The target is the bacterial protein YyaQ.

Target sequence: MNQREFLLTHAANQYGISPEYLWEKLPSYAVLRHNNVRAKWFALIANVPKIKLGLKGEGNVEIANFKCIPELVGVLRQDKNILPAYHMNKEHWITVVLDNGIPDDELCQFQLMEESYRLTER

Starting nanobody, numbered sequentially along the chain: QVQLQESGGGLVQAGGSLRLSCAASGHTVNIYTMGWFRQAPGKEREFVGAISLYFGSTSYADSVKDRFTISRDNAKNTVYLEMNNLKPEDTAVYYCAAGGGLISNLRNPERVDYWGQGTQVTVSS

Predicted structure:
């Protein structure tokens, strides 16, 4: 199971949230948002050309965007797999390169997606 | 610029318990993970466990899972290692380690930003 599938499965099982595909021209862009009145996004999963992320090499990479407190953003970006946010506010969001070494449990239940979910719940 | 001070090591009988402490001082503003490594004579330093100071989540080496517990006191900049049901193979120098935002980075000793001086734990038969 790749990490896109892992994140989507986790969101369905733990939060009851299914992805939304809002752009016909960007079919890989999967939005996860709350089922509450404010319906804030807590994740964006996308397949993106490496060049658009400033990464070396050809082809595309799977990413996930998560909300993060600003104090932690800089510390997390010291990891090679954590980049300045793609398409989102860089002070409050991070971009995580998927399938490239970050363990599943740190993506979800212990750190990144769970924290983004909590920060956006209100 | 960050100092890590371990305490609580000693001699204990197999089956016994010990609690180690690690107090962090100095410029701790960018430390978001802390944990423990150990090194037995003639072996390489190995990961024992770590805690995220922000998230509160923990991760442990398989060999100590269910016997060791890491907790934190952020007001004192201190983490603890509660070691239960100790075995002779737990005998080692235990080192406090500190680093950035992901526990997985702390599993790699080359990604550890700060080390303590170590405290000896000896488990007798």

All structures and binding changes described here are computed predictions, not experimental observations.

## Step 1: Tyr32Val and Gly100Lys

The binder's Tyr32, in CDR1, rests on target Leu72 and Val75, while Gly100 in CDR3 just grazes that valine. The Tyr32Val/Gly100Lys variant is predicted to lose affinity, so the starting design stays. No reliable pose emerges. Valine may be too short to cover this hydrophobic patch, or lysine may crowd it.

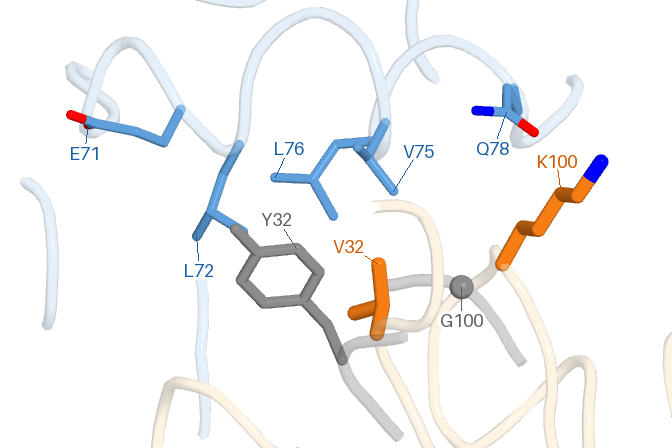
Tyr32Val and Gly100Lys near target Leu72, Val75 and Gln78, with old side chains gray, new ones orange and target residues blue. The close-ups each come from a single predicted structure, whose polar contacts are dashed; the description keeps to bonds found in a majority of the models.

## Step 2: Asn30Trp and Asn105Gln

Asn30 in CDR1 lies against target Val75, and Asn105 in CDR3 hydrogen-bonds to target Asp79. The substitutions make the nanobody bind worse in the prediction and are dropped. Trp30 finds no stable partner, and the longer Gln105 touches Asp79 without the hydrogen bond. A new salt bridge from binder Arg111 to Asp79 apparently does not compensate.

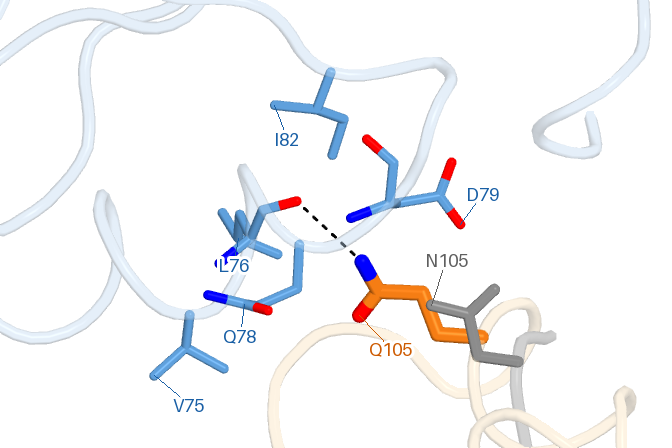
Asn105Gln beside target Gln78, Asp79 and Ile82.

## Step 3: Gly100Thr and Ser104Glu

In CDR3, Gly100 brushes target Val75, while Ser104 touches target Pro103 and hydrogen-bonds to target Glu106 through both backbone and side chain. The computed verdict is strongly unfavorable against the starting design. The pose is uncertain, but a glutamate placed beside Glu106 would plausibly be repelled.

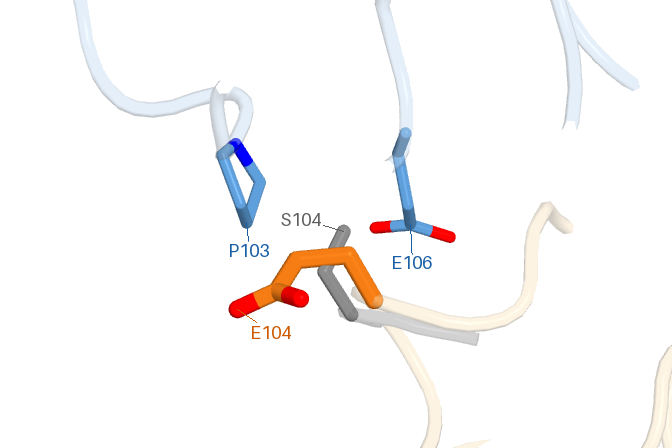
Ser104Glu near target Pro103 and Glu106, with the variant laid onto the earlier pose.

## Step 4: Tyr54Met and Ser104Glu

Tyr54 in CDR2 contacts target Ile69, Leu72 and Glu115, hydrogen-bonding to the last, and binder Ser104 holds target Glu106. With both replaced, binding is expected to be severely impaired. There is no dependable structure to inspect. Methionine lacks tyrosine's hydroxyl, and the possible repulsion between glutamates is present again.

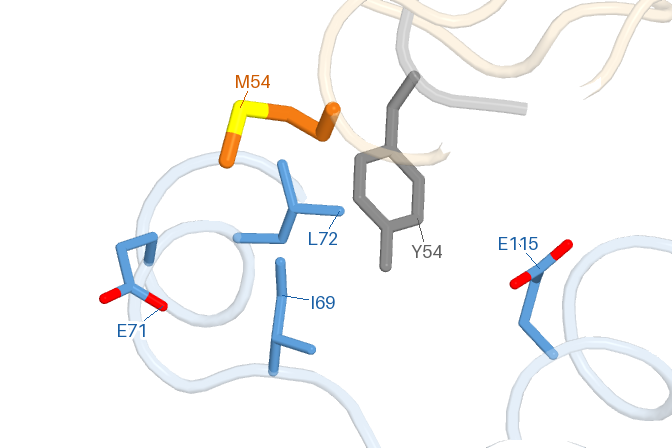
Tyr54Met near target Ile69, Leu72 and Glu115.

## Step 5: Tyr54Trp and Arg111Tyr

Binder Tyr54 spans target Ile69, Leu72 and Glu115, and Arg111 in CDR3 hydrogen-bonds to the backbone of target Gln78. This variant loses much of the starting design's predicted affinity. It cannot be placed with confidence, so it is only a guess that the bulky rings fail to reproduce the old hydrogen bonds.

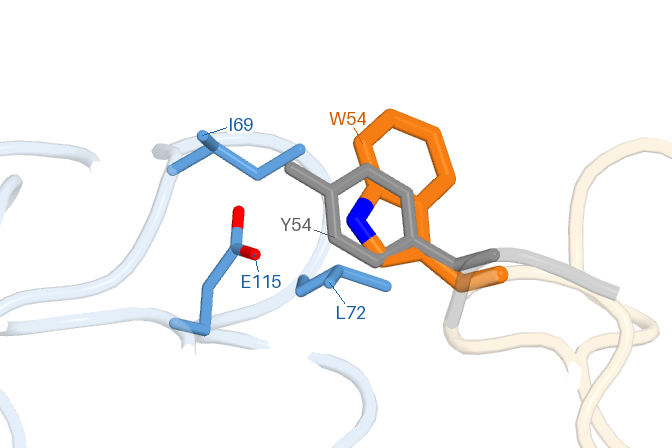
Tyr54Trp near target Ile69, Leu72 and Glu115.

## Step 6: Ile103Arg and Asn105Arg

Both CDR3 positions face acids: Ile103 bonds through its backbone to target Glu106, and Asn105 bonds to target Asp79. Arginines here make the modelled binding far worse and leave no convincing pose. Their charge looks complementary, but the loop may lack room for such long side chains.

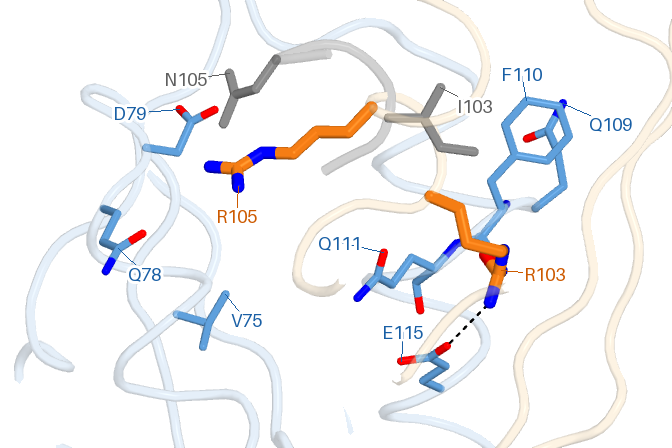
Ile103Arg and Asn105Arg with target Asp79, Phe110, Gln111 and Glu115.

## Step 7: Gly100Asn and Ile103Leu

Binder Gly100 skims target Val75, and binder Ile103 makes its backbone bond to target Glu106. For this pair, the predicted verdict is heavily unfavorable, and the starting design remains the best so far. No trustworthy contacts are available to explain it. Losing glycine's flexibility or isoleucine's branching near the backbone could reshape CDR3.

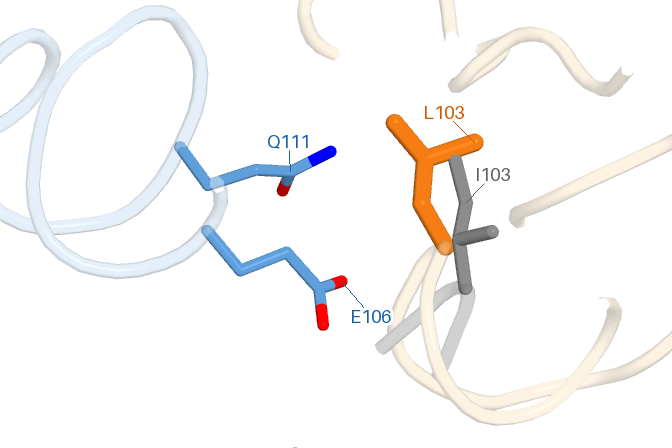
Ile103Leu near target Glu106 and Gln111.

## Step 8: Thr28Asn and Ile31Tyr

Neither Thr28 nor Ile31, both in CDR1, touches the target consistently. With Thr28Asn and Ile31Tyr introduced, predicted binding improves, and both are carried forward.

Asn28 now meets target Glu71, and Tyr31 spreads over target Ile69, Glu71, Leu72 and Val75, while binder Tyr32 gives up Leu72. The gain probably comes from recruiting idle positions, with a broad ring covering a largely hydrophobic surface, although neither substitution is tested alone.

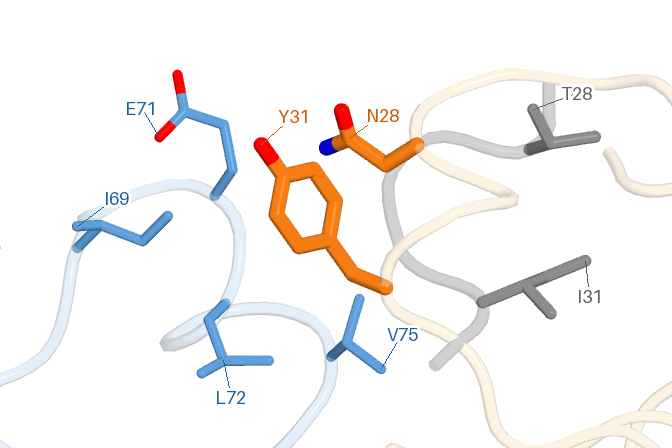
Ile31Tyr and Thr28Asn with target Ile69, Glu71, Leu72 and Val75, the old binder laid onto the new pose.

## Step 9: Leu102Arg and Ser104Tyr

Leu102 in CDR3 nestles against target Leu76, Ile102 and Glu106, and binder Ser104 hydrogen-bonds to that glutamate. The variant is predicted to lose a great deal of affinity relative to the step 8 design.

Arg102 forms salt bridges with target Asp79 and Glu106 but leaves Leu76. Tyr104 hardly reaches Glu106, and binder Ile103 loses its backbone bond there. Salt bridges seem a poor exchange for hydrophobic packing and close hydrogen bonding.

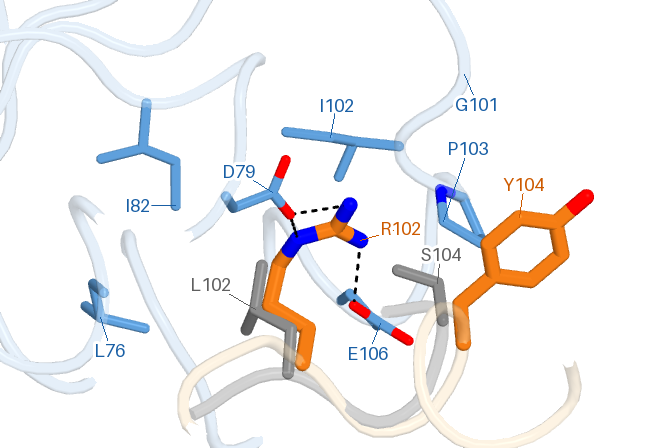
Leu102Arg and Ser104Tyr among target Leu76, Asp79, Ile102 and Glu106.

## Step 10: Tyr54Leu and Ser104His

Binder Tyr54 covers target Ile69 and Leu72 and bonds to Glu115, while binder Ser104 grips target Glu106. These substitutions make the nanobody bind much worse in the calculation.

Leu54 retains only Leu72, and binder Phe55 trades that residue for target Phe110. His104 keeps the backbone bond to Glu106 and gains a hydrogen bond to target Asp79, but the side-chain bond to Glu106 is gone. Removing hydroxyls that engage glutamates is a likely cost.

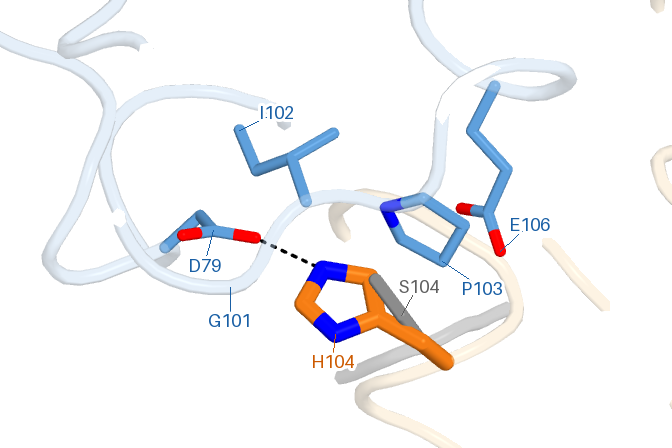
Ser104His beside target Asp79, Pro103 and Glu106.

## Step 11: Gly100Ala and Asn105Gly

In CDR3, Gly100 lightly touches target Val75 and Gln78, and Asn105 leans on target Asp79. The computed verdict is about neutral, so the step 8 design stays. Ala100 packs more fully against Val75 and Gln78, while Gly105 has no lasting contact. A small gain and loss may cancel, or neither may matter much.

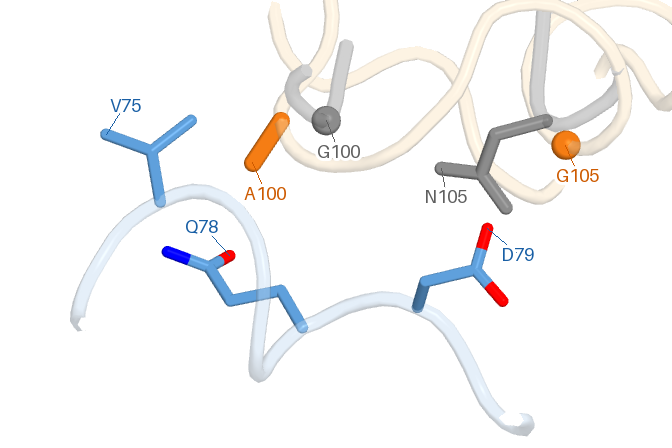
Gly100Ala and Asn105Gly with target Val75, Gln78 and Asp79.

## Step 12: Phe55Leu and Asn105Ser

Phe55 in CDR2 sits on target Leu72, Gln111 and Glu115, and binder Asn105 touches target Asp79. With both substitutions in place, the prediction is improved binding, and this becomes the best design so far.

The pose shifts. Leu55 lies against target Phe110, Gln111, Glu114, Glu115 and Arg118, while Ser105 has no steady partner. In CDR1, His27 gains a hydrogen bond to target Glu71 and Asn28 reaches target Ile69, although Tyr31 leaves target Glu71 and Leu72, and Tyr32 leaves target Val75. The smaller side chains may let the whole binder settle into a better fit, but their shares cannot be separated.

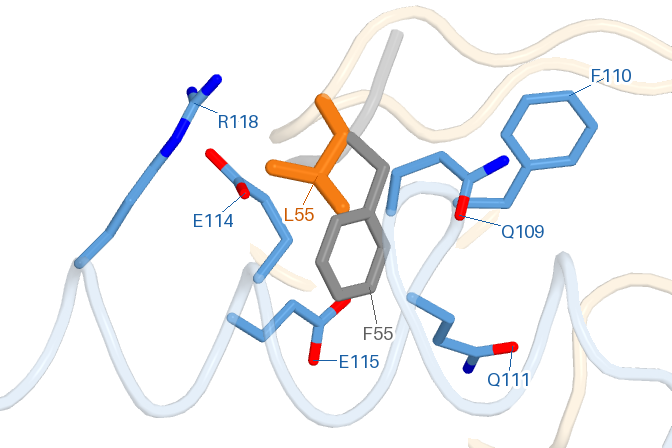
Phe55Leu with target Phe110, Gln111, Glu114, Glu115 and Arg118, the old binder laid onto the new pose.

## Step 13: Ser57Ala and Ile103Val

Ser57 in CDR2 now touches target Phe110 and hydrogen-bonds to its backbone. Binder Ile103 packs against target Phe110 and Gln111, with a backbone bond to the latter. The trimmed variant suffers a large loss of predicted affinity.

Ala57 scarcely meets Phe110, and Val103 contacts target Glu106 instead. The pose shifts, restoring earlier contacts of binder Tyr31 but separating binder His27 from target Glu71. This suggests that the contacts around Phe110 help hold the step 12 orientation.

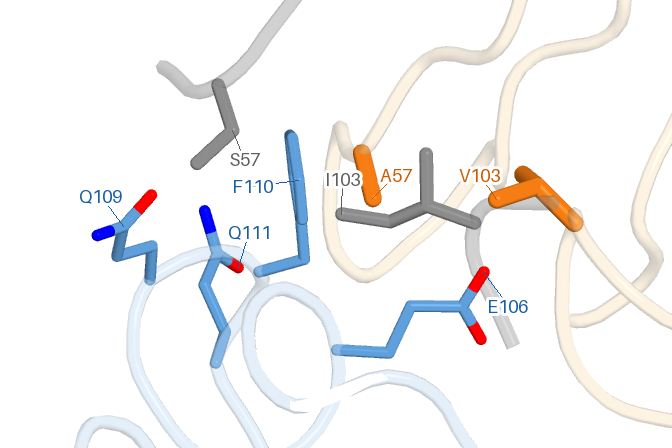
Ile103Val and Ser57Ala near target Glu106, Phe110 and Gln111.

## Step 14: Tyr31Asp and Asp113Pro

Binder Tyr31 rests on target Ile69 and Leu119, whereas Asp113 in CDR3 only grazes target Val75. The substitutions make predicted binding far worse, with no well-defined pose. Aspartate would put a charge against hydrophobic residues, and proline could distort the base of CDR3.

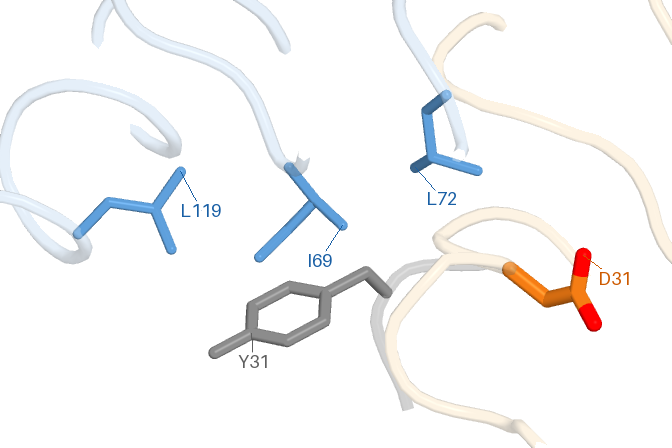
Tyr31Asp near target Ile69, Leu72 and Leu119, with the variant laid onto the earlier pose.

## Step 15: Asn28Lys and Tyr31His

In CDR1, Asn28 touches target Ile69 and hydrogen-bonds to target Glu71, while Tyr31 covers target Ile69 and Leu119. The modelled verdict is strongly unfavorable. Lys28 barely reaches Glu71 despite its opposite charge, and His31 moves to Glu71, abandoning the hydrophobic pair. Those losses probably outweigh a new contact between binder Leu102 and target Leu76.

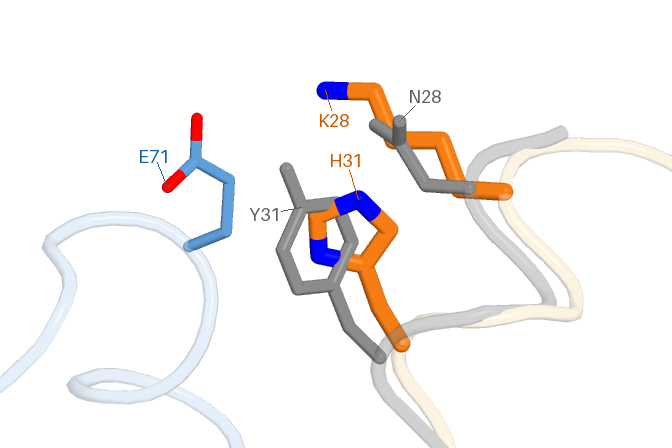
Tyr31His and Asn28Lys beside target Glu71, the old binder laid onto the new pose.

## Step 16: Asn28Asp and Ser57Gly

Binder Asn28 hydrogen-bonds to target Glu71, and binder Ser57 to the backbone of target Phe110. Replacing both is predicted to impair binding badly.

Asp28 has no stable contact, and Gly57 only brushes Phe110. Binder His27 also lets go of Glu71, and binder Tyr31 of target Leu119. Aspartate cannot donate the amide's hydrogen bond and may repel Glu71, while glycine offers no hydroxyl.

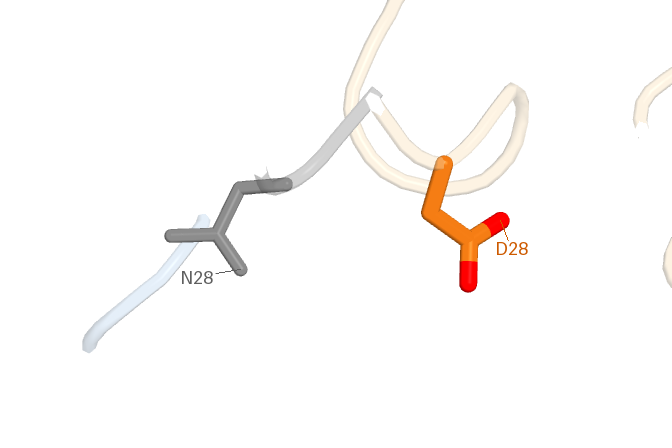
Asn28Asp, the old binder laid onto the new pose, with no target residue near enough to draw.

## Step 17: His27Tyr and Gly101Leu

His27 in CDR1 hydrogen-bonds to target Glu71, and Gly101 in CDR3 bonds through its backbone to target Gln111. This variant's computed affinity falls far below that of the step 12 design. Its placement is unreliable. Leucine may obstruct the backbone's close approach, or tyrosine may be too long to engage Glu71.

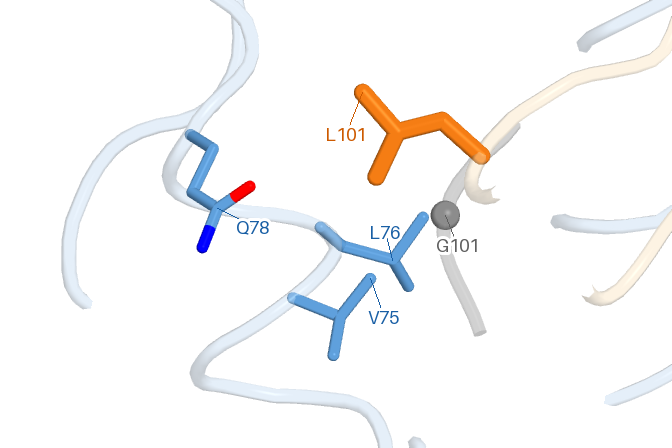
Gly101Leu near target Val75, Leu76 and Gln78.

## Step 18: Tyr31His and Ser104Thr

Binder Tyr31 lies on target Ile69 and Leu119, and binder Ser104 bonds to target Glu106. The pair makes the nanobody bind much worse in the prediction and is not kept.

Thr104 preserves the bonds to Glu106 and adds packing on target Pro103. His31, however, only skims target Leu72 and Val75, while binder His27 loses target Glu71 and binder Leu55 loses target Gln111. As in step 15, this points toward the missing tyrosine, without clearing threonine.

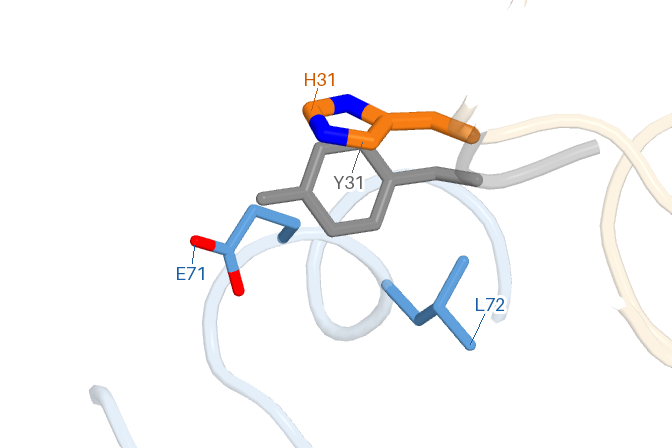
Tyr31His near target Glu71 and Leu72, the old binder laid onto the new pose.

## What the predictions favor

The best design overall comes from step 12 and carries Thr28Asn, Ile31Tyr, Phe55Leu and Asn105Ser. It is predicted to bind far better than the starting nanobody, with moderate confidence in its interface.

Final sequence: QVQLQESGGGLVQAGGSLRLSCAASGHNVNYYTMGWFRQAPGKEREFVGAISLYLGSTSYADSVKDRFTISRDNAKNTVYLEMNNLKPEDTAVYYCAAGGGLISSLRNPERVDYWGQGTQVTVSS

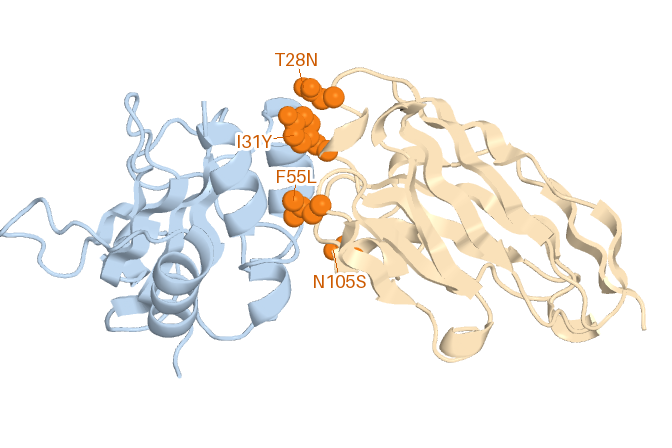
The final complex, with the target pale blue, the binder pale orange and side chains that differ from the start as orange spheres.

This site mixes hydrophobic patches with acidic residues, and the predictions favor fitted nonpolar packing beside uncharged hydrogen-bond donors. Because substitutions always come in pairs, preferences at single positions are inferences.

In CDR1, the favored arrangement has His27 and Asn28 bonding to target Glu71, with large aromatic rings nearby: Tyr31 on target Ile69 and Leu119, and Tyr32 on target Leu72. In CDR2, Tyr54 and the aliphatic Leu55 lie along the target helix at Glu115 and Arg118, while Ser57 offers a small hydroxyl to the backbone of target Phe110.

CDR3 does best with hydrophobic Leu102 against target Ile82, Ile102 and Leu112, and with Ile103 against target Phe110. The backbones of binder Gly101 and Ile103 engage target Gln111, the compact binder Ser104 holds target Glu106, and binder Arg111 bonds to target Gln78. Small residues suit binder positions 100 and 105.

The predictions disfavor crowding this loop, stripping the hydroxyls from CDR2, replacing binder Tyr31 with a smaller polar residue, and placing acids opposite target Glu71 or Glu106. Nor do they reward adding positive charge simply because the site is acidic: every variant that introduces lysine or arginine is predicted to bind worse.